Engineer: An arginine near the target's N terminus sits among several nanobody side chains at this site. The target is momilactone A synthase from Pentapetalae, possibly just one domain of it.

Target sequence: MSKSRLEGKVALVTGAASGIGEETVRLFAANGAFVVAADVQDGLGQQVVQSIGSEKVTYHHCDVRDEKQVEATVNYTLEKYGKLDILFSNAGIIGKDAAKYFEY

Starting nanobody: EVQLVESGGGTVQPGGSLRLSCEVSGTISRIIMAGWDRQAPGKQRELVATIVNDDNTNYADSVKGRFAISRDKDKNTVYLEMNNLKPEDTAVYYCDVVAVLRGVNRLKRSWGQGTQVTVSS

A model of the two together, with the target as the first chain:
Amino acid sequence: MSKSRLEGKVALVTGAASGIGEETVRLFAANGAFVVAADVQDGLGQQVVQSIGSEKVTYHHCDVRDEKQVEATVNYTLEKYGKLDILFSNAGIIGKDAAKYFEY
Amino acid sequence: EVQLVESGGGTVQPGGSLRLSCEVSGTISRIIMAGWDRQAPGKQRELVATIVNDDNTNYADSVKGRFAISRDKDKNTVYLEMNNLKPEDTAVYYCDVVAVLRGVNRLKRSWGQGTQVTVSS
Repeated sequence: MSKSRLEGKVALVTGAASGIGEETVRLFAANGAFVVAADVQDGLGQQVVQSIGSEKVTYHHCDVRDEKQVEATVNYTLEKYGKLDILFSNAGIIGKDAAKYFEY
Repeated sequence: EVQLVESGGGTVQPGGSLRLSCEVSGTISRIIMAGWDRQAPGKQRELVATIVNDDNTNYADSVKGRFAISRDKDKNTVYLEMNNLKPEDTAVYYCDVVAVLRGVNRLKRSWGQGTQVTVSS
């Protein structure tokens, strides 16, 4: 089976510090993606980065209910990696306001 | 547990079309990532198409523009529409799914048994 399904892709995962979000960050990184892990739980989010390795995953504070923070997180991703291929909205409530920053 | 049932393979003429299906069953709440790989005799397994969540798709260069991956959220089914098929598309096609297990809130990755696609005159 292919082990690098997402090789070279850049993903932004919200709700990334725990639960399904954290597992998704680990899944994407294990499949070759670079991941921006976005959450409000800074300590837990940094622990996720440390456990995977900062070459594959970076943490960025983002309260997805705040449009300015979502914009800042997208800009951080674009500045760091030059693109954004995958948005994984773990919260399921980012809603329509955040969608304007992503292509479908 | 999670089970995958692949279908839709077969033999077609060059230029023909097939639709592969991967029906995902079990106690799952959502599919996080799915995809199709293929392996021709004597060749390495090759990534064909990937869908993340239900909206981000990616394709191998050799199939881009001819193949389309999609999902039916209501049926927990992943599809690969294959158009303008060529002899080099002949392979066993495998479905790959990562889903959230209901109740335990954990990811589980599952692979299909494969379905044969043969493109020949």

How do the two fit together?

Analyst: All structures and binding changes here come from a model's predictions, not from measurements. Numbering runs sequentially along each chain. That arginine, the target's R5, forms salt bridges with the binder's D37 and D96 and hydrogen bonds with its T50 and A49 backbone. Nearby, CDR3 covers the target's helical I20, E23 and L27, while CDR1 and CDR2 both reach its strand residue F88.

Engineer: With that nanobody as the template, round one is R109→F in CDR3. What happens?

Analyst: The variant is expected to be a weaker binder. R109 sits near the target's like-charged R5 but hydrogen bonds to its N31. Phenylalanine cannot make that bond and rests against the target's M1 instead. The binder's A49 also loses its bond to R5, so the lost polar contacts may outweigh any relief from repulsion.

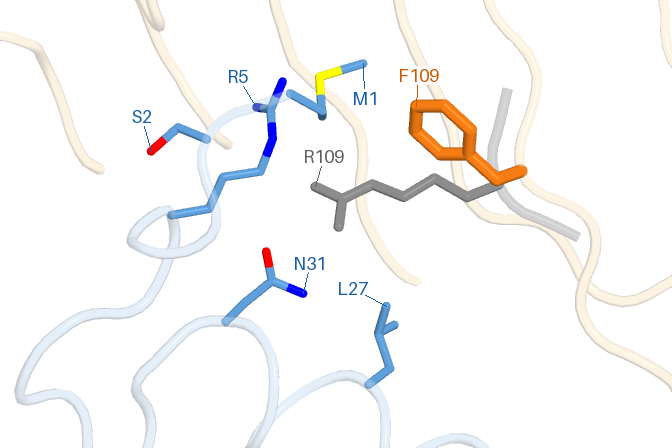
R109→F near the target's M1, R5 and N31, with the old side chain gray, the new one orange and target residues blue. These views use one predicted model apiece and draw its polar contacts as dashes; a bond that most other predictions lack is treated as absent in the text.

Engineer: What about N53→E/R109→K?

Analyst: This pair is expected to give a stronger binder and becomes the template. In CDR2, E53 only grazes the target's F88, but neighboring D54 now lies against the target's I86 and hydrogen bonds to its L87 backbone. K109 has no lasting contact, dropping both the N31 bond and the close approach to R5. Either mutation could be responsible.

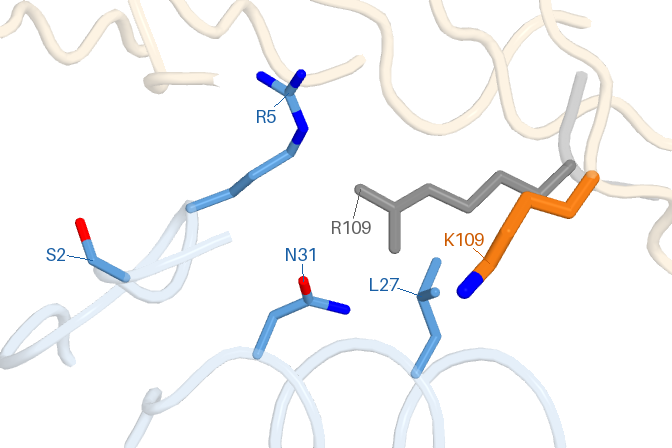
R109→K near the target's R5, L27 and N31.

Engineer: Round three combines I32→L/T50→S/V100→A.

Analyst: A much weaker binder is expected, so the template stays. In CDR1, L32 keeps the target's F88 but trades F28 for T24. S50 lacks threonine's hydrogen bond to R5, A49 loses its own, and A100 hardly reaches the target's I20. Several parts of the interface loosen together, which prevents assigning blame.

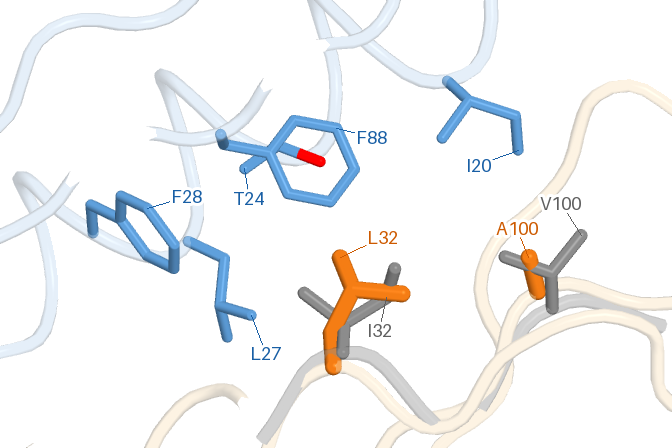
I32→L and V100→A with the target's I20, T24, F28 and F88.

Engineer: And V104→D alone?

Analyst: Predicted binding is about the same, and the mutation is not kept. Neither side chain at this CDR3 position holds a contact with the target, which probably explains why a new charge matters so little.

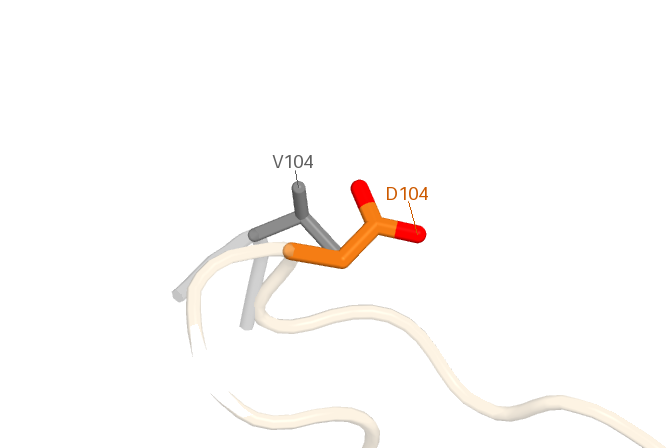
V104→D, with no target residue close enough to draw.

Engineer: How does I32→E/D96→G fare?

Analyst: It is expected to be a far weaker binder and is dropped. The model cannot place it reliably, so its contacts are unknown. In the template, I32 lies against the target's F28 and F88, an unfriendly setting for a charge, and D96 in CDR3 pairs with R5, which glycine cannot do. Both are plausible causes.

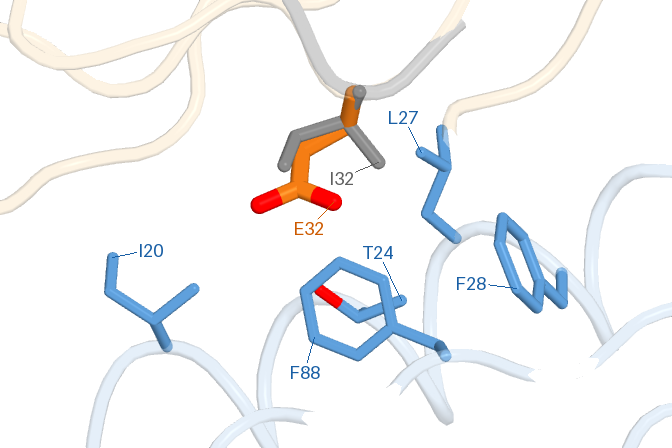
I32→E laid onto the earlier design's pose, near the target's L27, F28 and F88.

Engineer: Round six changes CDR1 with R30→S/I32→L/G35→N.

Analyst: It is expected to be neither stronger nor weaker, leaving the template as it is. S30 gives up the target's F88, while L32 spreads across T24, L27, F28 and F88. N35 meets R5 more fully than glycine does, but the binder's A49 and T50 lose their hydrogen bonds to it. Gains and losses may cancel.

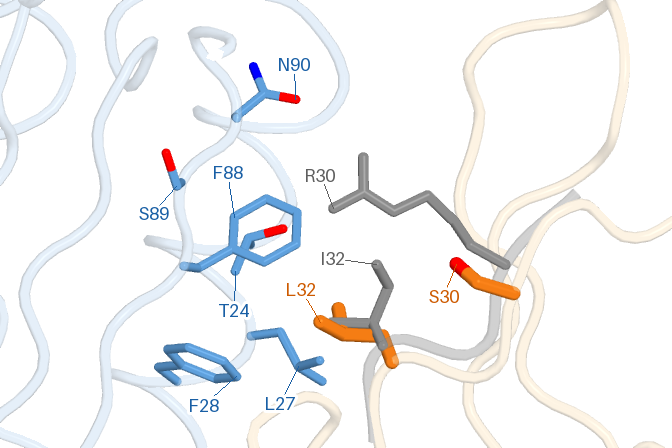
R30→S and I32→L with the target's T24, L27, F28 and F88.

Engineer: What does V100→A do by itself?

Analyst: It yields what is expected to be a stronger binder, and the template takes it on. Alanine still contacts the target's I20, and the binder's E53 settles against F88. However, the binder's N105 leaves I20 and its L107 loses a backbone bond to E23, so the contacts do not clearly explain the gain. It does suggest that this mutation alone cannot account for round three.

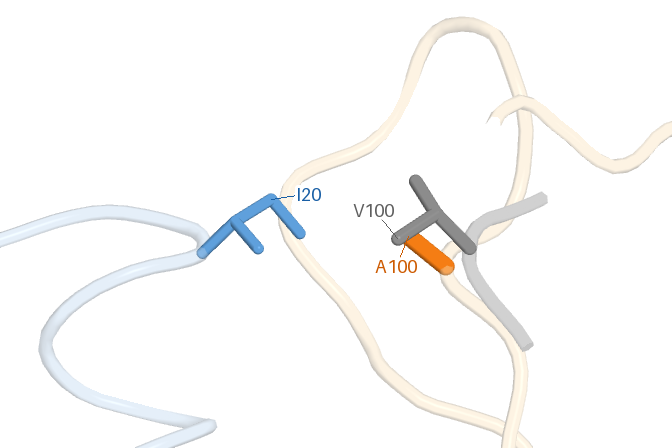
V100→A beside the target's I20.

Engineer: Next is R30→K/G35→L/D96→E.

Analyst: We expect a weaker binder, and none of these is kept. K30 stays on the target's F88 but lacks the hydrogen bond that R30 now makes to N90. E96 preserves the salt bridge with R5. L35 presses against that arginine, while the binder's A49 and T50 lose their bonds to it. As in round six, a larger residue at 35 may be disturbing R5's seating.

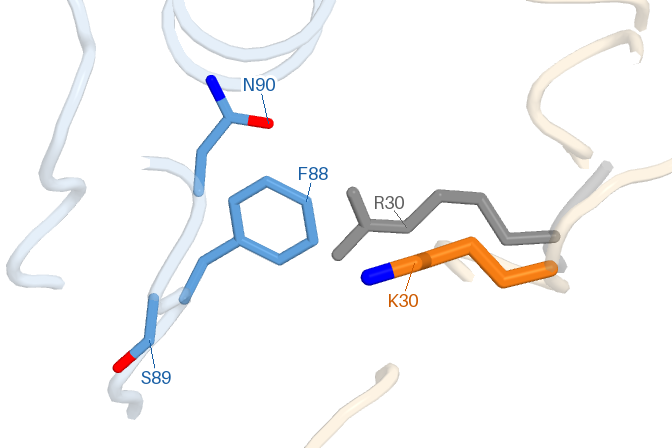
R30→K near the target's F88, S89 and N90.

Engineer: What about K109→H?

Analyst: No real change in binding is expected, so lysine stays. In this template K109 lies near the target's positive R5, whereas the mostly neutral histidine only brushes it. Any relief may be offset by the loss of the binder's A49 backbone bond to R5.

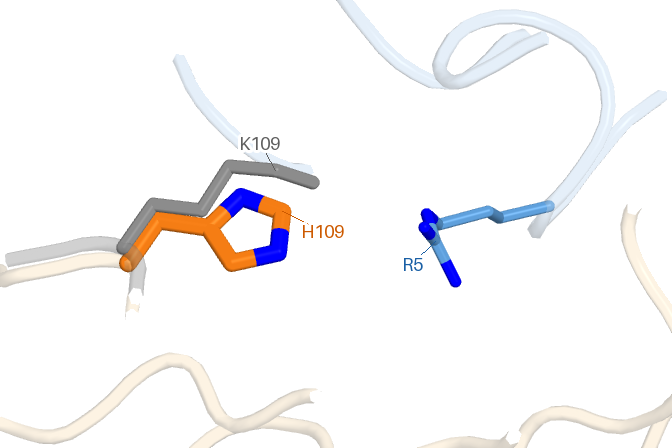
K109→H beside the target's R5.

Engineer: Round ten pairs M33→V/E53→Y.

Analyst: A much weaker binder is the prediction, and both are discarded. The long, flexible M33 in CDR1 reaches the target's R5, L6 and L27, while the short, branched valine makes only glancing contacts. Y53 touches F88 just as glutamate does. CDR2 also loses hydrogen bonds to the target's K9 and R5 backbone. Lost methionine packing is the likelier cause, though it is not isolated.

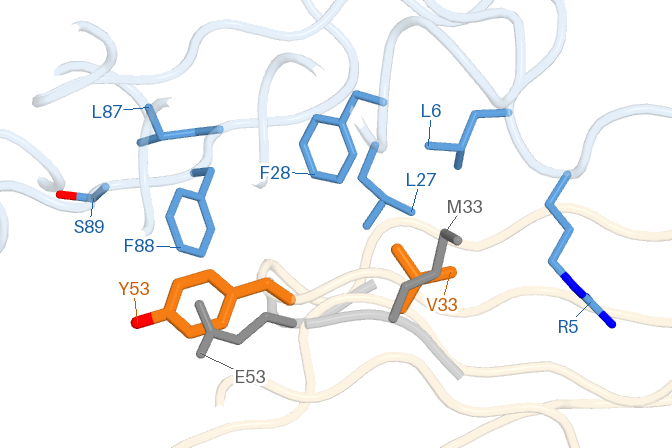
M33→V and E53→Y with the target's R5, L6, L27 and F88.

Engineer: And I32→L/N105→S?

Analyst: This is expected to be a far weaker binder, so the template holds. S105 in CDR3 keeps asparagine's contact with the target's G19, but L32 again exchanges F28 for T24, and the binder's A100 comes off I20. Leucine branches farther from the backbone than isoleucine and may fit here less reliably, although round six shows it can be accommodated.

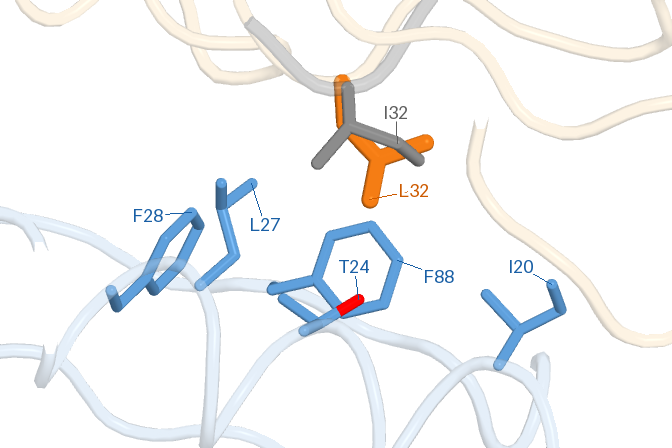
I32→L among the target's T24, F28 and F88.

Engineer: Round twelve brings R30→Y/N58→D/V98→T.

Analyst: The result is expected to be a stronger binder, and all three enter the template. Y30 offers an aromatic ring to the target's F88, though the N90 bond goes. D58 in CDR2 loses a bond to the R5 backbone but stays against the target's K9, now with a complementary charge. T98 in CDR3, shaped much like valine, keeps L27. Ring packing and charge pairing could both contribute.

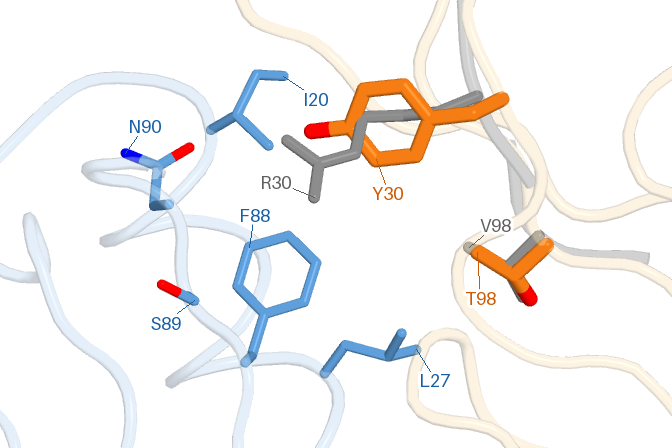
R30→Y and V98→T with the target's L27, F88 and N90.

Engineer: What comes of G35→A/D96→R?

Analyst: The pair is rejected, as a much weaker binder is expected. No dependable placement emerges, so I can only reason from the template. There D96 forms a salt bridge with the target's R5, and arginine would replace attraction with repulsion. Alanine also adds bulk beside R5, and the effects cannot be separated.

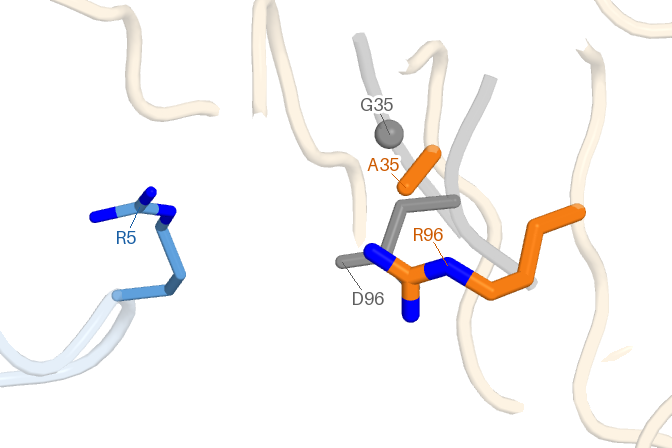
G35→A and D96→R around the target's R5.

Engineer: How about I32→L/D54→T/R106→Y?

Analyst: That variant is expected to be a weaker binder and is set aside. L32 keeps isoleucine's partners and adds the target's T24, while position 106 in CDR3 barely meets the target with either side chain. The clearer change is in CDR2, where T54 loses aspartate's bond to the L87 backbone and most of its packing on I86 and L87. A looser hold on that strand may be the cost.

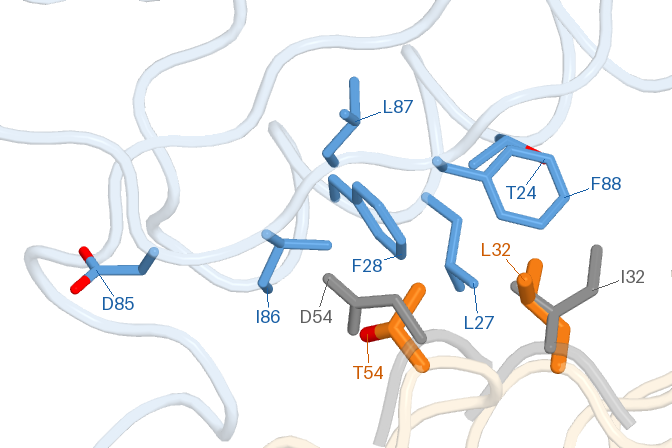
I32→L and D54→T with the target's F28, I86, L87 and F88.

Engineer: Round fifteen reverses a charge with K108→E.

Analyst: Expected binding is essentially unchanged, and the template keeps lysine. Neither residue at this CDR3 position engages the target steadily. The binder's A100 regains contact with I20, without an evident benefit.

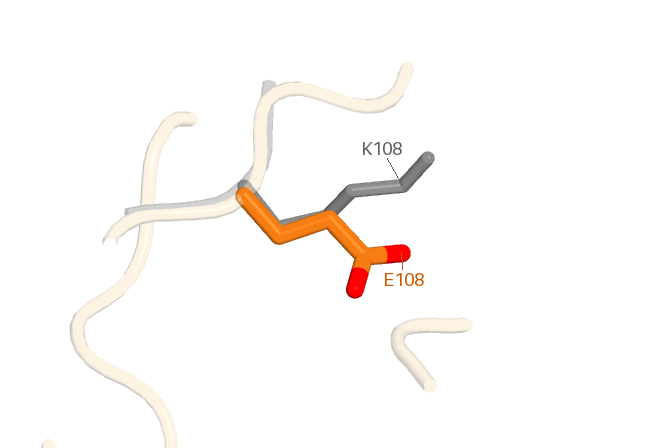
K108→E, with no target residue near enough to show.

Engineer: And D55→N/N56→T/K109→H?

Analyst: Here a stronger binder is expected, and it becomes the template. T56 in CDR2 keeps asparagine's bond to the target's D85 backbone and its packing on I86, but loses a bond to K9. Positions 55 and 109 have no stable contact before or after. These contacts leave the gain unexplained, and K109→H alone makes little difference in round nine.

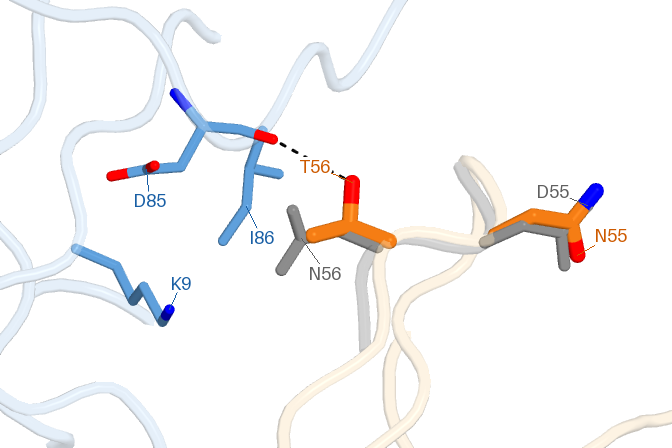
D55→N and N56→T near the target's K9, D85 and I86.

Engineer: Which design is best overall?

Analyst: This latest template, carrying R30→Y/N53→E/D55→N/N56→T/N58→D/V98→T/V100→A/R109→H. It is expected to be a far stronger binder than the start, and its interface is modelled with confidence.

Final nanobody: EVQLVESGGGTVQPGGSLRLSCEVSGTISYIIMAGWDRQAPGKQRELVATIVEDNTTDYADSVKGRFAISRDKDKNTVYLEMNNLKPEDTAVYYCDVTAALRGVNRLKHSWGQGTQVTVSS

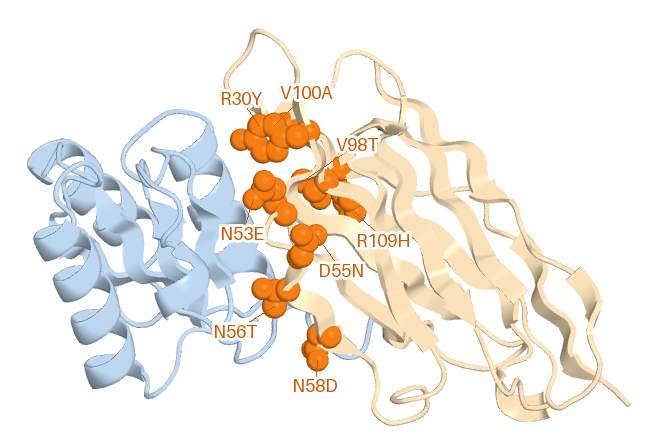
The final complex, with the target pale blue, the binder pale orange and side chains that differ from the start as orange spheres.

Engineer: So what does this target want from a binder?

Analyst: The predictions favor an acidic, hydrogen-bonding pocket for the target's R5. In the final binder, D37 supplies the salt bridge, A49 and T50 the hydrogen bonds, and D96 lies alongside, with glycine at 35 leaving room.

The target's L6, L27, F28 and F88 suit hydrophobic partners: the binder's long M33, branched I32 and V52, and aromatic Y30. Its I20 is covered by the binder's small A100 and larger L107. Along the target's D85 to L87, the favored designs use D54 and T56 to hydrogen bond to the backbone, while the binder's D58 forms a salt bridge with the target's K9.

The predictions argue against phenylalanine at binder position 109. Less certainly, because these mutations come in combinations, they also argue against removing or reversing the charge at 96, charging 32, shortening 33 or giving up aspartate at 54. Leucine at 32 never appears in an improved design, and the charge changes at 104 and 108 offer no predicted gain.